Researcher: The target is a DUF6471 domain-containing protein from Comamonas: MEPDWEDQARTIIRVELVRARVNYKELAWRFEQMGIQETAANLSNKVARGRFSFAFFLQCMTAIGVTVVDINGAVNGALLMKVPEGDN

The starting antibody Fv is: VH: EVKLVESGGGLVKPGGSLKLSCAASGFTFSLYIMSWIRQTPEKRLEWVATIAYSGKKTYYPDSVKGRFTISKDNARNTLYLQMSSLRSGDTALYYCTRMDIYDRALDVWGQGTTVTVSS VL: DVLMTQTPLSLPVSLGDQASISCRSSQSLDEEYAPTYLEWYLQKPGQSPKLLIYKVSDRASGVPDRFSGSGSGTDFTLKISRVEAEDLGVYYCFQSQDNTWTFGSGTKLEIK

Structure prediction before any mutation:
């Protein structure tokens, strides 16, 4: 059976967001500075699907200042974390 | 060396207009959030305007919204503040400042340019 | 708008003293899984403000380790462990948490 590539993709972004201490409200604000109109809810949903483009991945990494990513996925299932949308 | 130099200040009458400029050098201007901060005669610091480094989004406090317009020209490495309907309360030393997206800190300031609004 | 209240407004010290400056926000600046954007700036006489501390406790490049920032929620503190003559001036706290940014009123650090 094939690995769950969508789960691995969403986990990589979620882990990097937690490590950078950036919730989806903060991520949306940074996207706005970059000229990209997004809401915290839409960003959270897009990441959760795991079907985002590589361009979107690069936008996320740029927004949080990450230049190196470990693609071995989550170190194990215990690293899968929920990222808050942020306070309204 | 990173440098910001403001110009265009002067004496104007209430209701008048003035355009400030800020020349930037020593960094990639198009990759920084830029702001105007003013210092009143009472030495209070007040945020006036911010422009996203994309140039597509601007932010203002209510006190200047509709009267002031921030803009940037990435080709000329220059930030602008167009001020109109000036009031005596707009009298201040106007600083150009920069901020990166990650720290939201005003890490470089110019020397300022003085705007005096007086009859 | 978030109101930033600084105390004291004037802080007379002798050189070598420890100094402590307080900044209180009208609402919590903390947010889960996000930085707290609280900064401290020093304006020396005749100069532009200069960044000292960002994200509550991070020192800007070139800032000596006698300066330290701390706090959370609504209460933030800047400490100077041993005041030197070059530390004299006006200190401002600043929050850039939301789309409306505000400074404290300033604290003047001065001799005696």
């Amino acid at each position: 059976m094939e690995p769950d590539w969508e789960d691995q993709a969403r986990t990589i972004i979620r882990v990097e967001l937690v490590r950078a201490r950036v919730n989806y409200k903060e991520l949306a604000w940074r996207f706005e500075q970059m000229g990209i109109q997004e809401t915290a809810a839409n960003l959270s949903n897009k990441v959760a699907r795991g079907r985002f483009s590589f361009a979107f991945f690069l936008q996320c990494m740029t927004a949080i200042g990450v230049t190196v990513v470990d693609i071995n996925g989550a170190v194990n299932g215990a690293l899968l974390m929920k990222v808050p949308e942020g306070d309204n | 060396e990173v440098k910001l130099v403001e110009s265009g200040g002067g004496l104007v009458k209430p209701g008048g207009s003035l355009k400030l400029s800020c020349a930037a050098s020593g960094f990639t201007f198009s990759l920084y959030i830029m702001s105007w901060i003013r210092q009143t005669p009472e030495k209070r610091l007040e945020w006036v305007a911010t422009i996203a480094y994309s140039g597509k989004k601007t932010y203002y406090p209510d006190s200047v919204k509709g009267r002031f317009t921030i803009s940037k020209d990435n080709a000329r490495n220059t930030l602008y503040l167009q001020m109109s309907s000036l009031r005596s309360g707009d009298t201040a030393l106007y600083y150009c400042t920069r901020m990166d997206i990650y720290d939201r800190a005003l890490d470089v300031w110019g020397q300022g340019t003085t705007v005096t609004v007086s009859s | 708008d978030v109101l930033m209240t600084q105390t004291p407004l004037s802080l007379p010290v002798s050189l070598g003293d420890q100094a402590s400056i307080s900044c209180r926000s009208s609402q919590s600046l903390d947010e889960e899984y996000a930085p707290t954007y609280l900064e401290w700036y020093l304006q020396k006489p005749g100069q532009s403000p200069k960044l000292l501390i960002y994200k509550v406790s991070d020192r800007a490049s070139g800032v000596p380790d006698r300066f330290s920032g701390s706090g959370s929620g609504t209460d933030f503190t800047l400490k100077i462990s041993r005041v030197e003559a070059e530390d004299l001036g006006v200190y401002y706290c600043f929050q850039s948490q939301d789309n409306t940014w505000t400074f404290g009123s300033g604290t003047k650090l001065e001799i005696k």

Modeller: All structures and binding outcomes here are computer predictions, not measurements.

Researcher: Numbering each chain sequentially, what does VL Y37W in CDR-L1 do?

Modeller: Predicted binding is about the same, so the starting design remains the incumbent. Tyr37 hydrogen-bonds to the target's Glu26 and Arg30 and rests against Glu26. Tryptophan keeps only the packing, which suggests those bonds are dispensable, though backbone bonds also shift elsewhere.

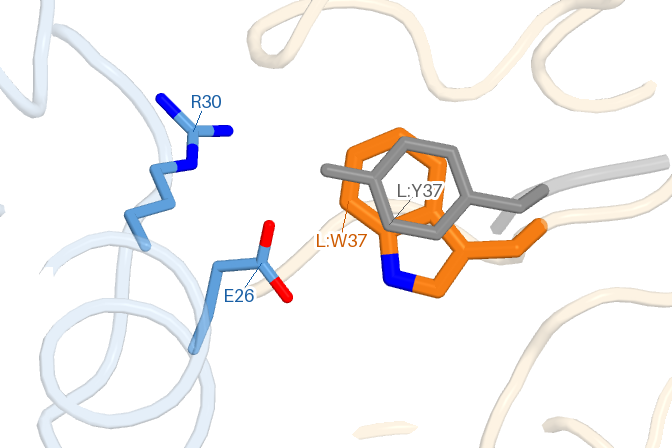
VL Y37W near Glu26 and Arg30, with the old side chain gray, the new one orange and target residues blue. Here and below, any dashes link polar atoms that lie close in one sampled model; the description keeps to bonds found in a majority of the models.

Researcher: And VL D30Y, in the same loop?

Modeller: The predicted effect is neutral. Neither aspartate nor tyrosine makes lasting contact with the target.

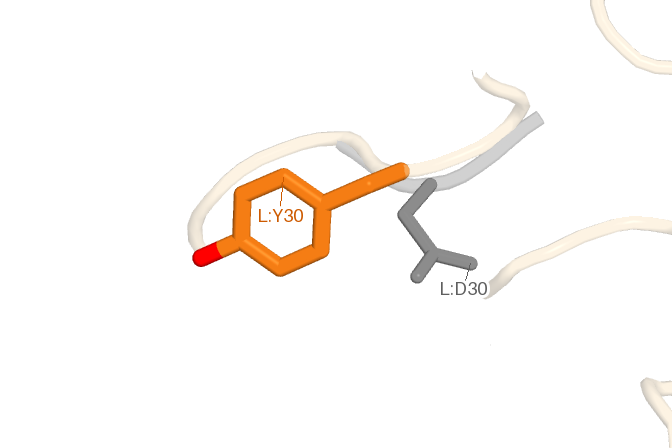
VL D30Y, with no target residue near enough to draw.

Researcher: What about VH I33L in CDR-H1?

Modeller: The calculation has no real preference. Both residues lie against Trp29 and Gln33 on a target helix, as expected for nonpolar side chains of equal size. VH Lys57 gains a salt bridge to the target's Glu32, without evident benefit.

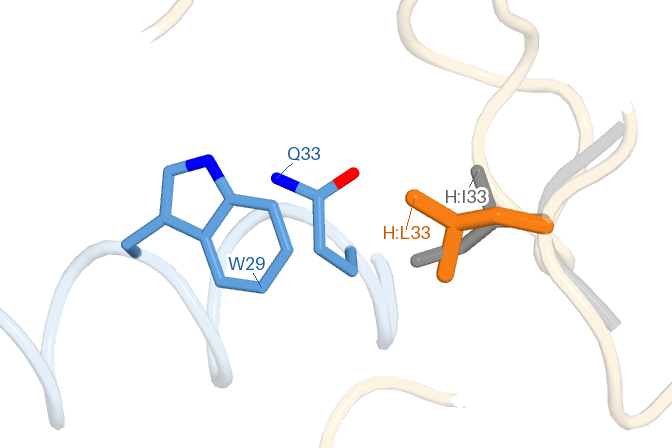
VH I33L beside target Trp29 and Gln33.

Researcher: How does VH R104M in CDR-H3 fare?

Modeller: It is predicted to bind far more weakly. Arg104 forms a salt bridge with the target's Glu26 and lies against Trp29. Methionine is long but uncharged, so the missing bridge is a plausible cause, though the mutant's position on the target is too uncertain to read contacts.

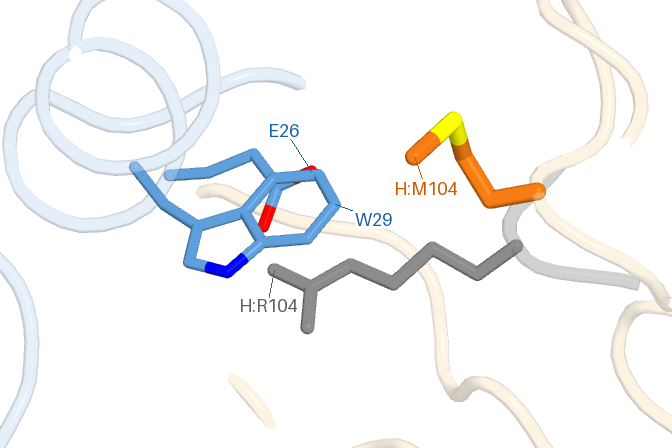
VH R104M laid onto the incumbent's pose, near target Glu26 and Trp29.

Researcher: And VH R104Q?

Modeller: The calculation strongly disfavors it, and again yields no reliable binding arrangement. Glutamine can donate hydrogen bonds, but that apparently cannot replace arginine's charge and reach.

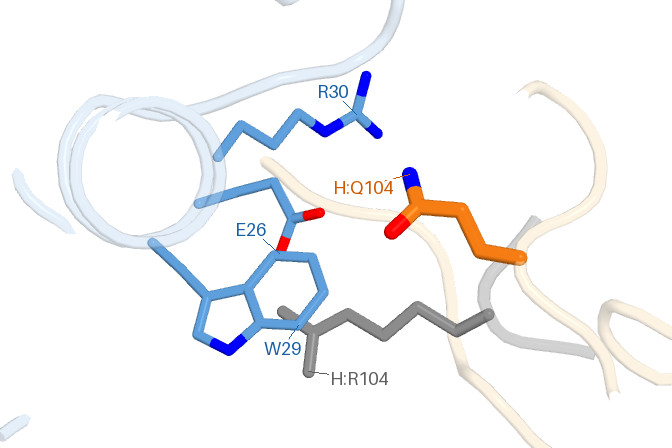
VH R104Q superimposed on the incumbent's pose, with target Glu26, Trp29 and Arg30.

Researcher: What happens with VH I101E, also in CDR-H3?

Modeller: Predicted binding is weaker. Ile101 sits against the target's Arg30 and Gln33, whereas glutamate touches Trp29 instead and forms no salt bridge with Arg30. CDR-H2 gains contact with the target's Gly35, while VH Lys57 leaves Glu32. I infer that nonpolar packing suits this spot better than an unpaired charge.

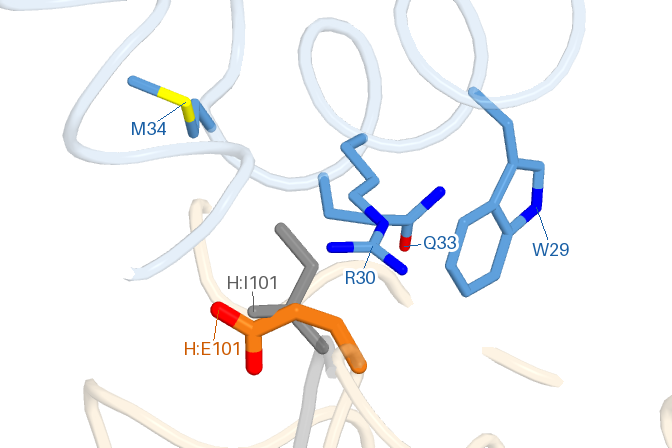
VH I101E among target Trp29, Arg30, Gln33 and Met34.

Researcher: What of VH S54G in CDR-H2?

Modeller: Predicted binding hardly moves. Ser54 hydrogen-bonds to the backbone of the target's Gln33 through both its hydroxyl and its own backbone, while glycine only grazes that residue. The salt bridge from VH Lys57 to Glu32 reappears and might compensate.

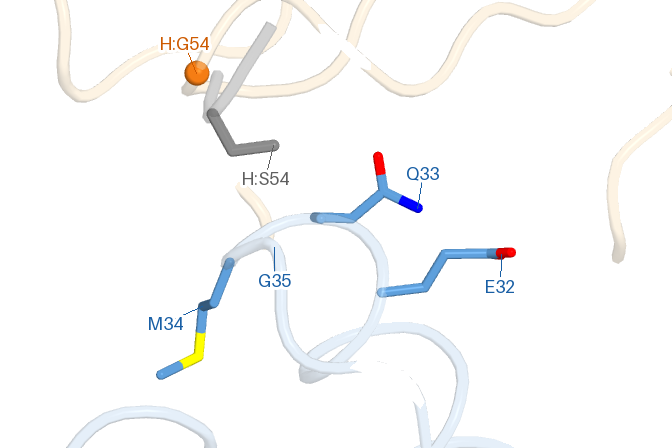
VH S54G near target Glu32, Gln33, Met34 and Gly35.

Researcher: What does VL P35D do in CDR-L1?

Modeller: It is predicted to bind more tightly and becomes the incumbent. Pro35 only brushes the target's Arg21 and Arg30. Aspartate settles against Arg21, in a target loop, forming a salt bridge and a bond between backbones. It brings a complementary charge and the backbone NH that proline lacks, and either may help. VL Ala34 also gains packing on Asn23 and VH Tyr102 a backbone bond to Arg30, while VL Tyr33 and Tyr37 lose their bonds to Val22 and Glu26 respectively.

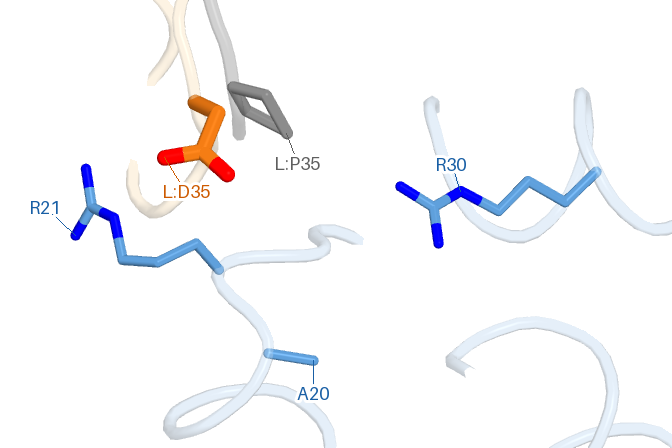
VL P35D with target Ala20, Arg21 and Arg30.

Researcher: With VL Asp35 in place, what about VL N99T in CDR-L3?

Modeller: It is about as good a predicted binder as the incumbent. Asn99 hydrogen-bonds to the target's Trp29, which threonine scarcely reaches, so that bond seems to matter little.

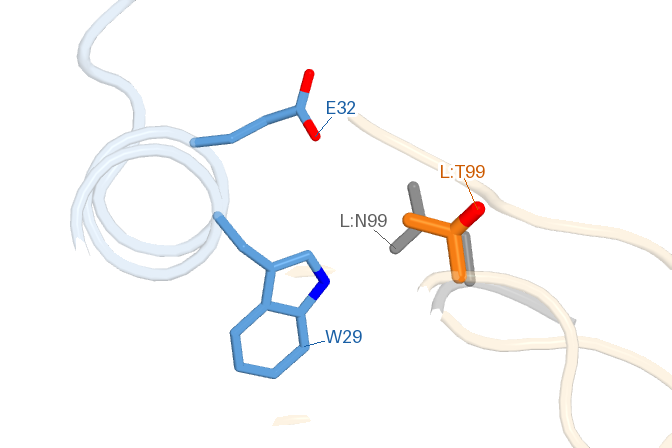
VL N99T near target Trp29 and Glu32.

Researcher: And VH R104D?

Modeller: The predicted effect is strongly negative, and the mutant cannot be placed with confidence. A short acidic side chain would probably repel the target's Glu26, which arginine attracts, and cover less of Trp29.

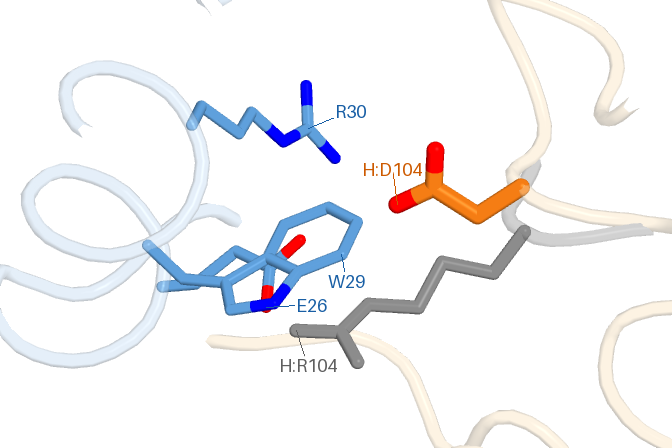
VH R104D laid onto the incumbent's pose, with target Glu26, Trp29 and Arg30.

Researcher: How about VH Y53I in CDR-H2?

Modeller: The calculation favors it, so it joins VL P35D in the incumbent. Tyr53 leans on the target's Gln33 and Met34. Ile53 instead makes a backbone-to-backbone hydrogen bond with Gln33, while the hydroxyl of VH Ser54 lets go of that residue. The smaller side chain may let the loop sit better against the end of the helix, but the contacts alone don't establish why.

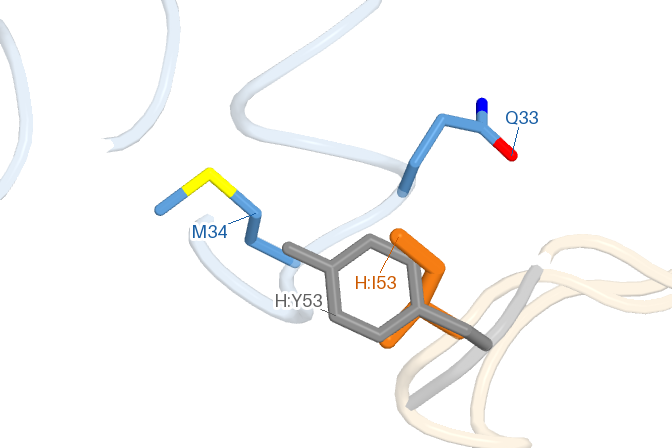
VH Y53I beside target Gln33 and Met34.

Researcher: What does VH R104M do on this background?

Modeller: It is a far poorer predicted binder here too. This time the contacts can be read: methionine still lies against the target's Trp29, but the salt bridge to Glu26 is gone. Other contacts shift, including the loss of VH Tyr102's bond to Arg30. Together with glutamine and aspartate, this suggests the positive charge is what counts.

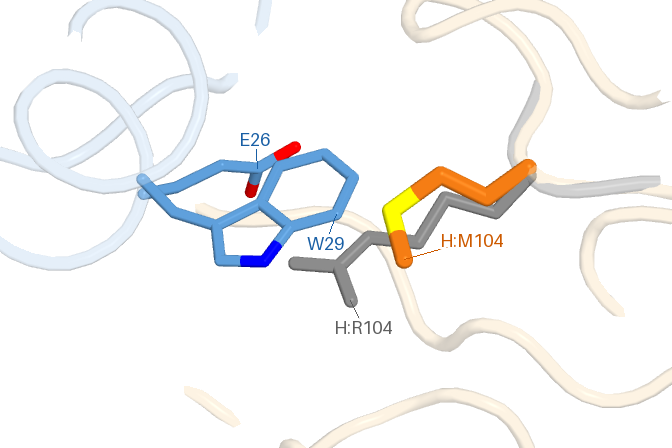
VH R104M near target Glu26 and Trp29, with the incumbent laid onto the mutant's pose.

Researcher: What about VL A34T in CDR-L1?

Modeller: Predicted binding is essentially unchanged, and Ala34 stays. Both residues bond through their backbone to the target's Arg21 and touch Asn23. Threonine's hydroxyl also bonds to the Arg21 backbone, perhaps merely replacing a bond to water.

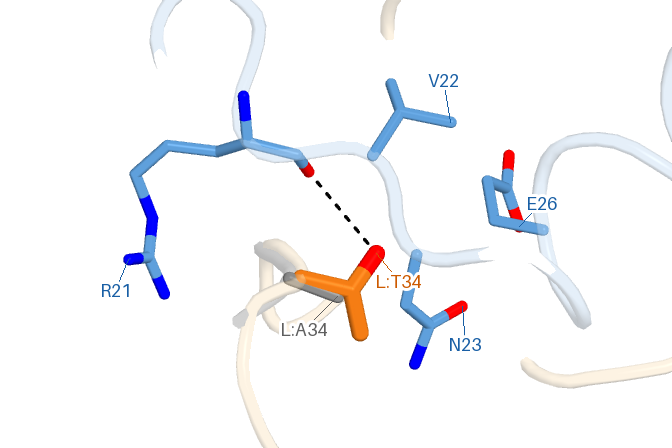
VL A34T with target Arg21, Val22, Asn23 and Glu26.

Researcher: And its neighbor, VL Y33N?

Modeller: The calculation puts it level with the incumbent, where Tyr33 only skims the target from Arg21 to Asn23. Asparagine makes a backbone bond with Asn23, but neither side chain seems important.

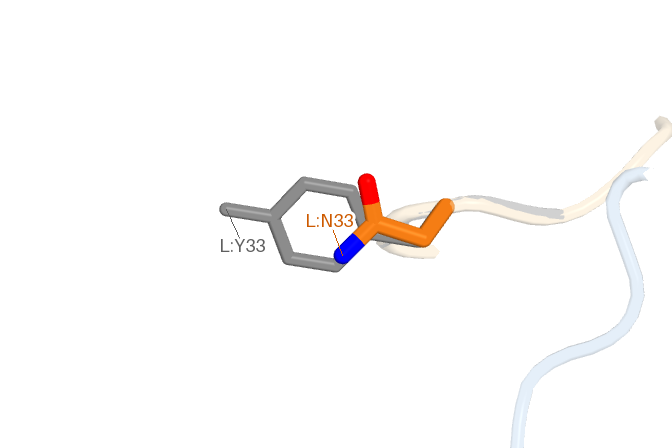
VL Y33N, with no target residue close enough to show.

Researcher: How does VL A34V compare?

Modeller: Its predicted effect is negligible. Valine keeps alanine's contacts with the target's Arg21 and Asn23 and also reaches Glu26. As with threonine, there seems to be room for a small branched side chain but no reward.

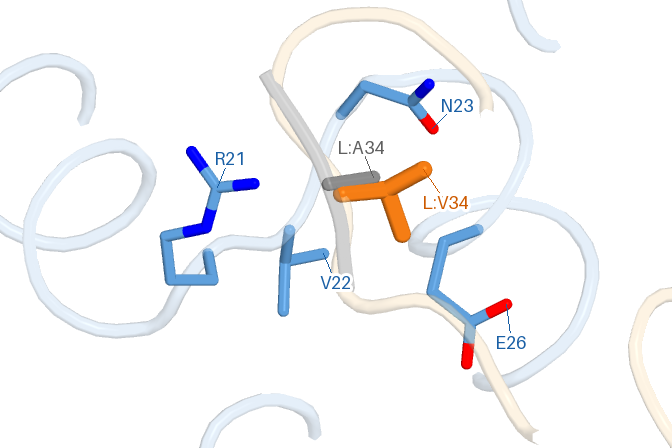
VL A34V alongside target Arg21, Val22, Asn23 and Glu26.

Researcher: What happens with VH I33Y?

Modeller: Predicted binding is much weaker. Tyrosine keeps isoleucine's packing on the target's Trp29 and Gln33 and even hydrogen-bonds to Gln33, while VH Tyr59 loses its packing on Glu32. That hardly explains so large a drop. Since leucine is tolerated, the ring may be too bulky.

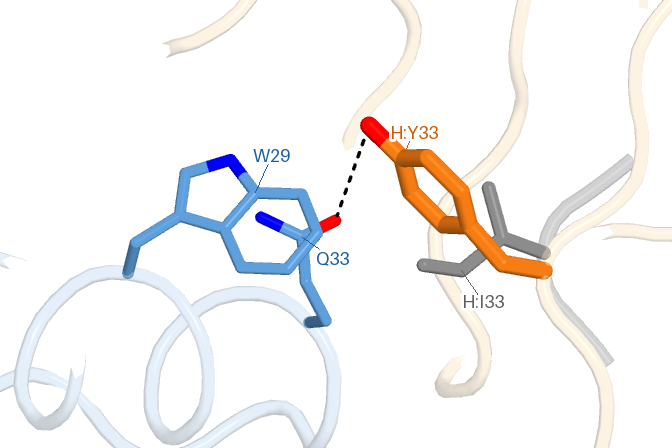
VH I33Y against target Trp29 and Gln33.

Researcher: And VL E32P in CDR-L1?

Modeller: The calculation is indifferent, so the incumbent stands. Glutamate and proline both hydrogen-bond to the target's Asn23 through the backbone, presumably using the carbonyl, which proline retains.

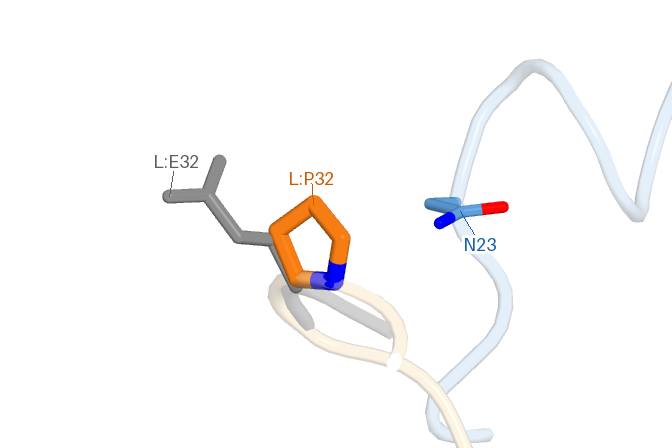
VL E32P next to target Asn23.

Researcher: Which design comes out best, and what does this target want?

Modeller: The best carries VL P35D/VH Y53I and is a far better predicted binder than the start, with a confidently modelled interface: VH: EVKLVESGGGLVKPGGSLKLSCAASGFTFSLYIMSWIRQTPEKRLEWVATIAISGKKTYYPDSVKGRFTISKDNARNTLYLQMSSLRSGDTALYYCTRMDIYDRALDVWGQGTTVTVSS VL: DVLMTQTPLSLPVSLGDQASISCRSSQSLDEEYADTYLEWYLQKPGQSPKLLIYKVSDRASGVPDRFSGSGSGTDFTLKISRVEAEDLGVYYCFQSQDNTWTFGSGTKLEIK

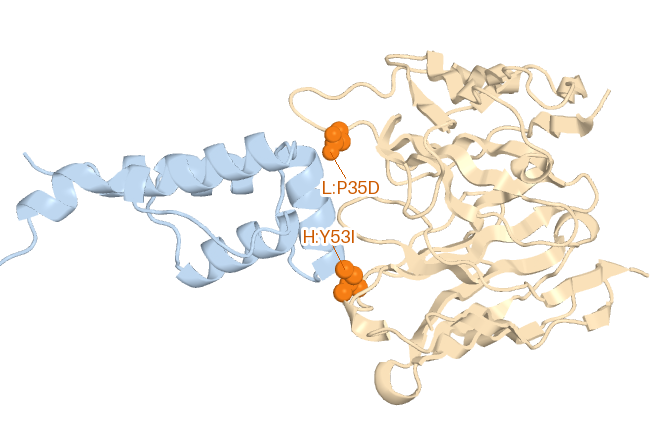
The final complex, with the target pale blue, the binder pale orange and side chains that differ from the start as orange spheres.

Modeller: The predictions favor complementary charges: arginine at VH 104, pairing with the target's Glu26 and resting on Trp29, and aspartate at VL 35, engaging Arg21 through side chain and backbone. VL Glu31 and Asp98 also pair with the target's Lys25, though neither is varied.

Along the helix bearing Trp29, Arg30 and Gln33, they favor medium-sized aliphatic residues: isoleucine or leucine at VH 33, and isoleucine at VH 101 and VH 53, the latter bonding through its backbone. VH Tyr59 meets the target's Glu32 and Gln33, and VH Tyr102 covers Thr62 to Gly65, both also untested.

VL 30, 32, 33, 34, 37 and 99 and VH 54 tolerate the changes tried, and an extra hydrogen bond does not by itself strengthen predicted binding. The calculation argues against removing the positive charge at VH 104, putting an acid at VH 101, or placing a bulky ring at VH 33.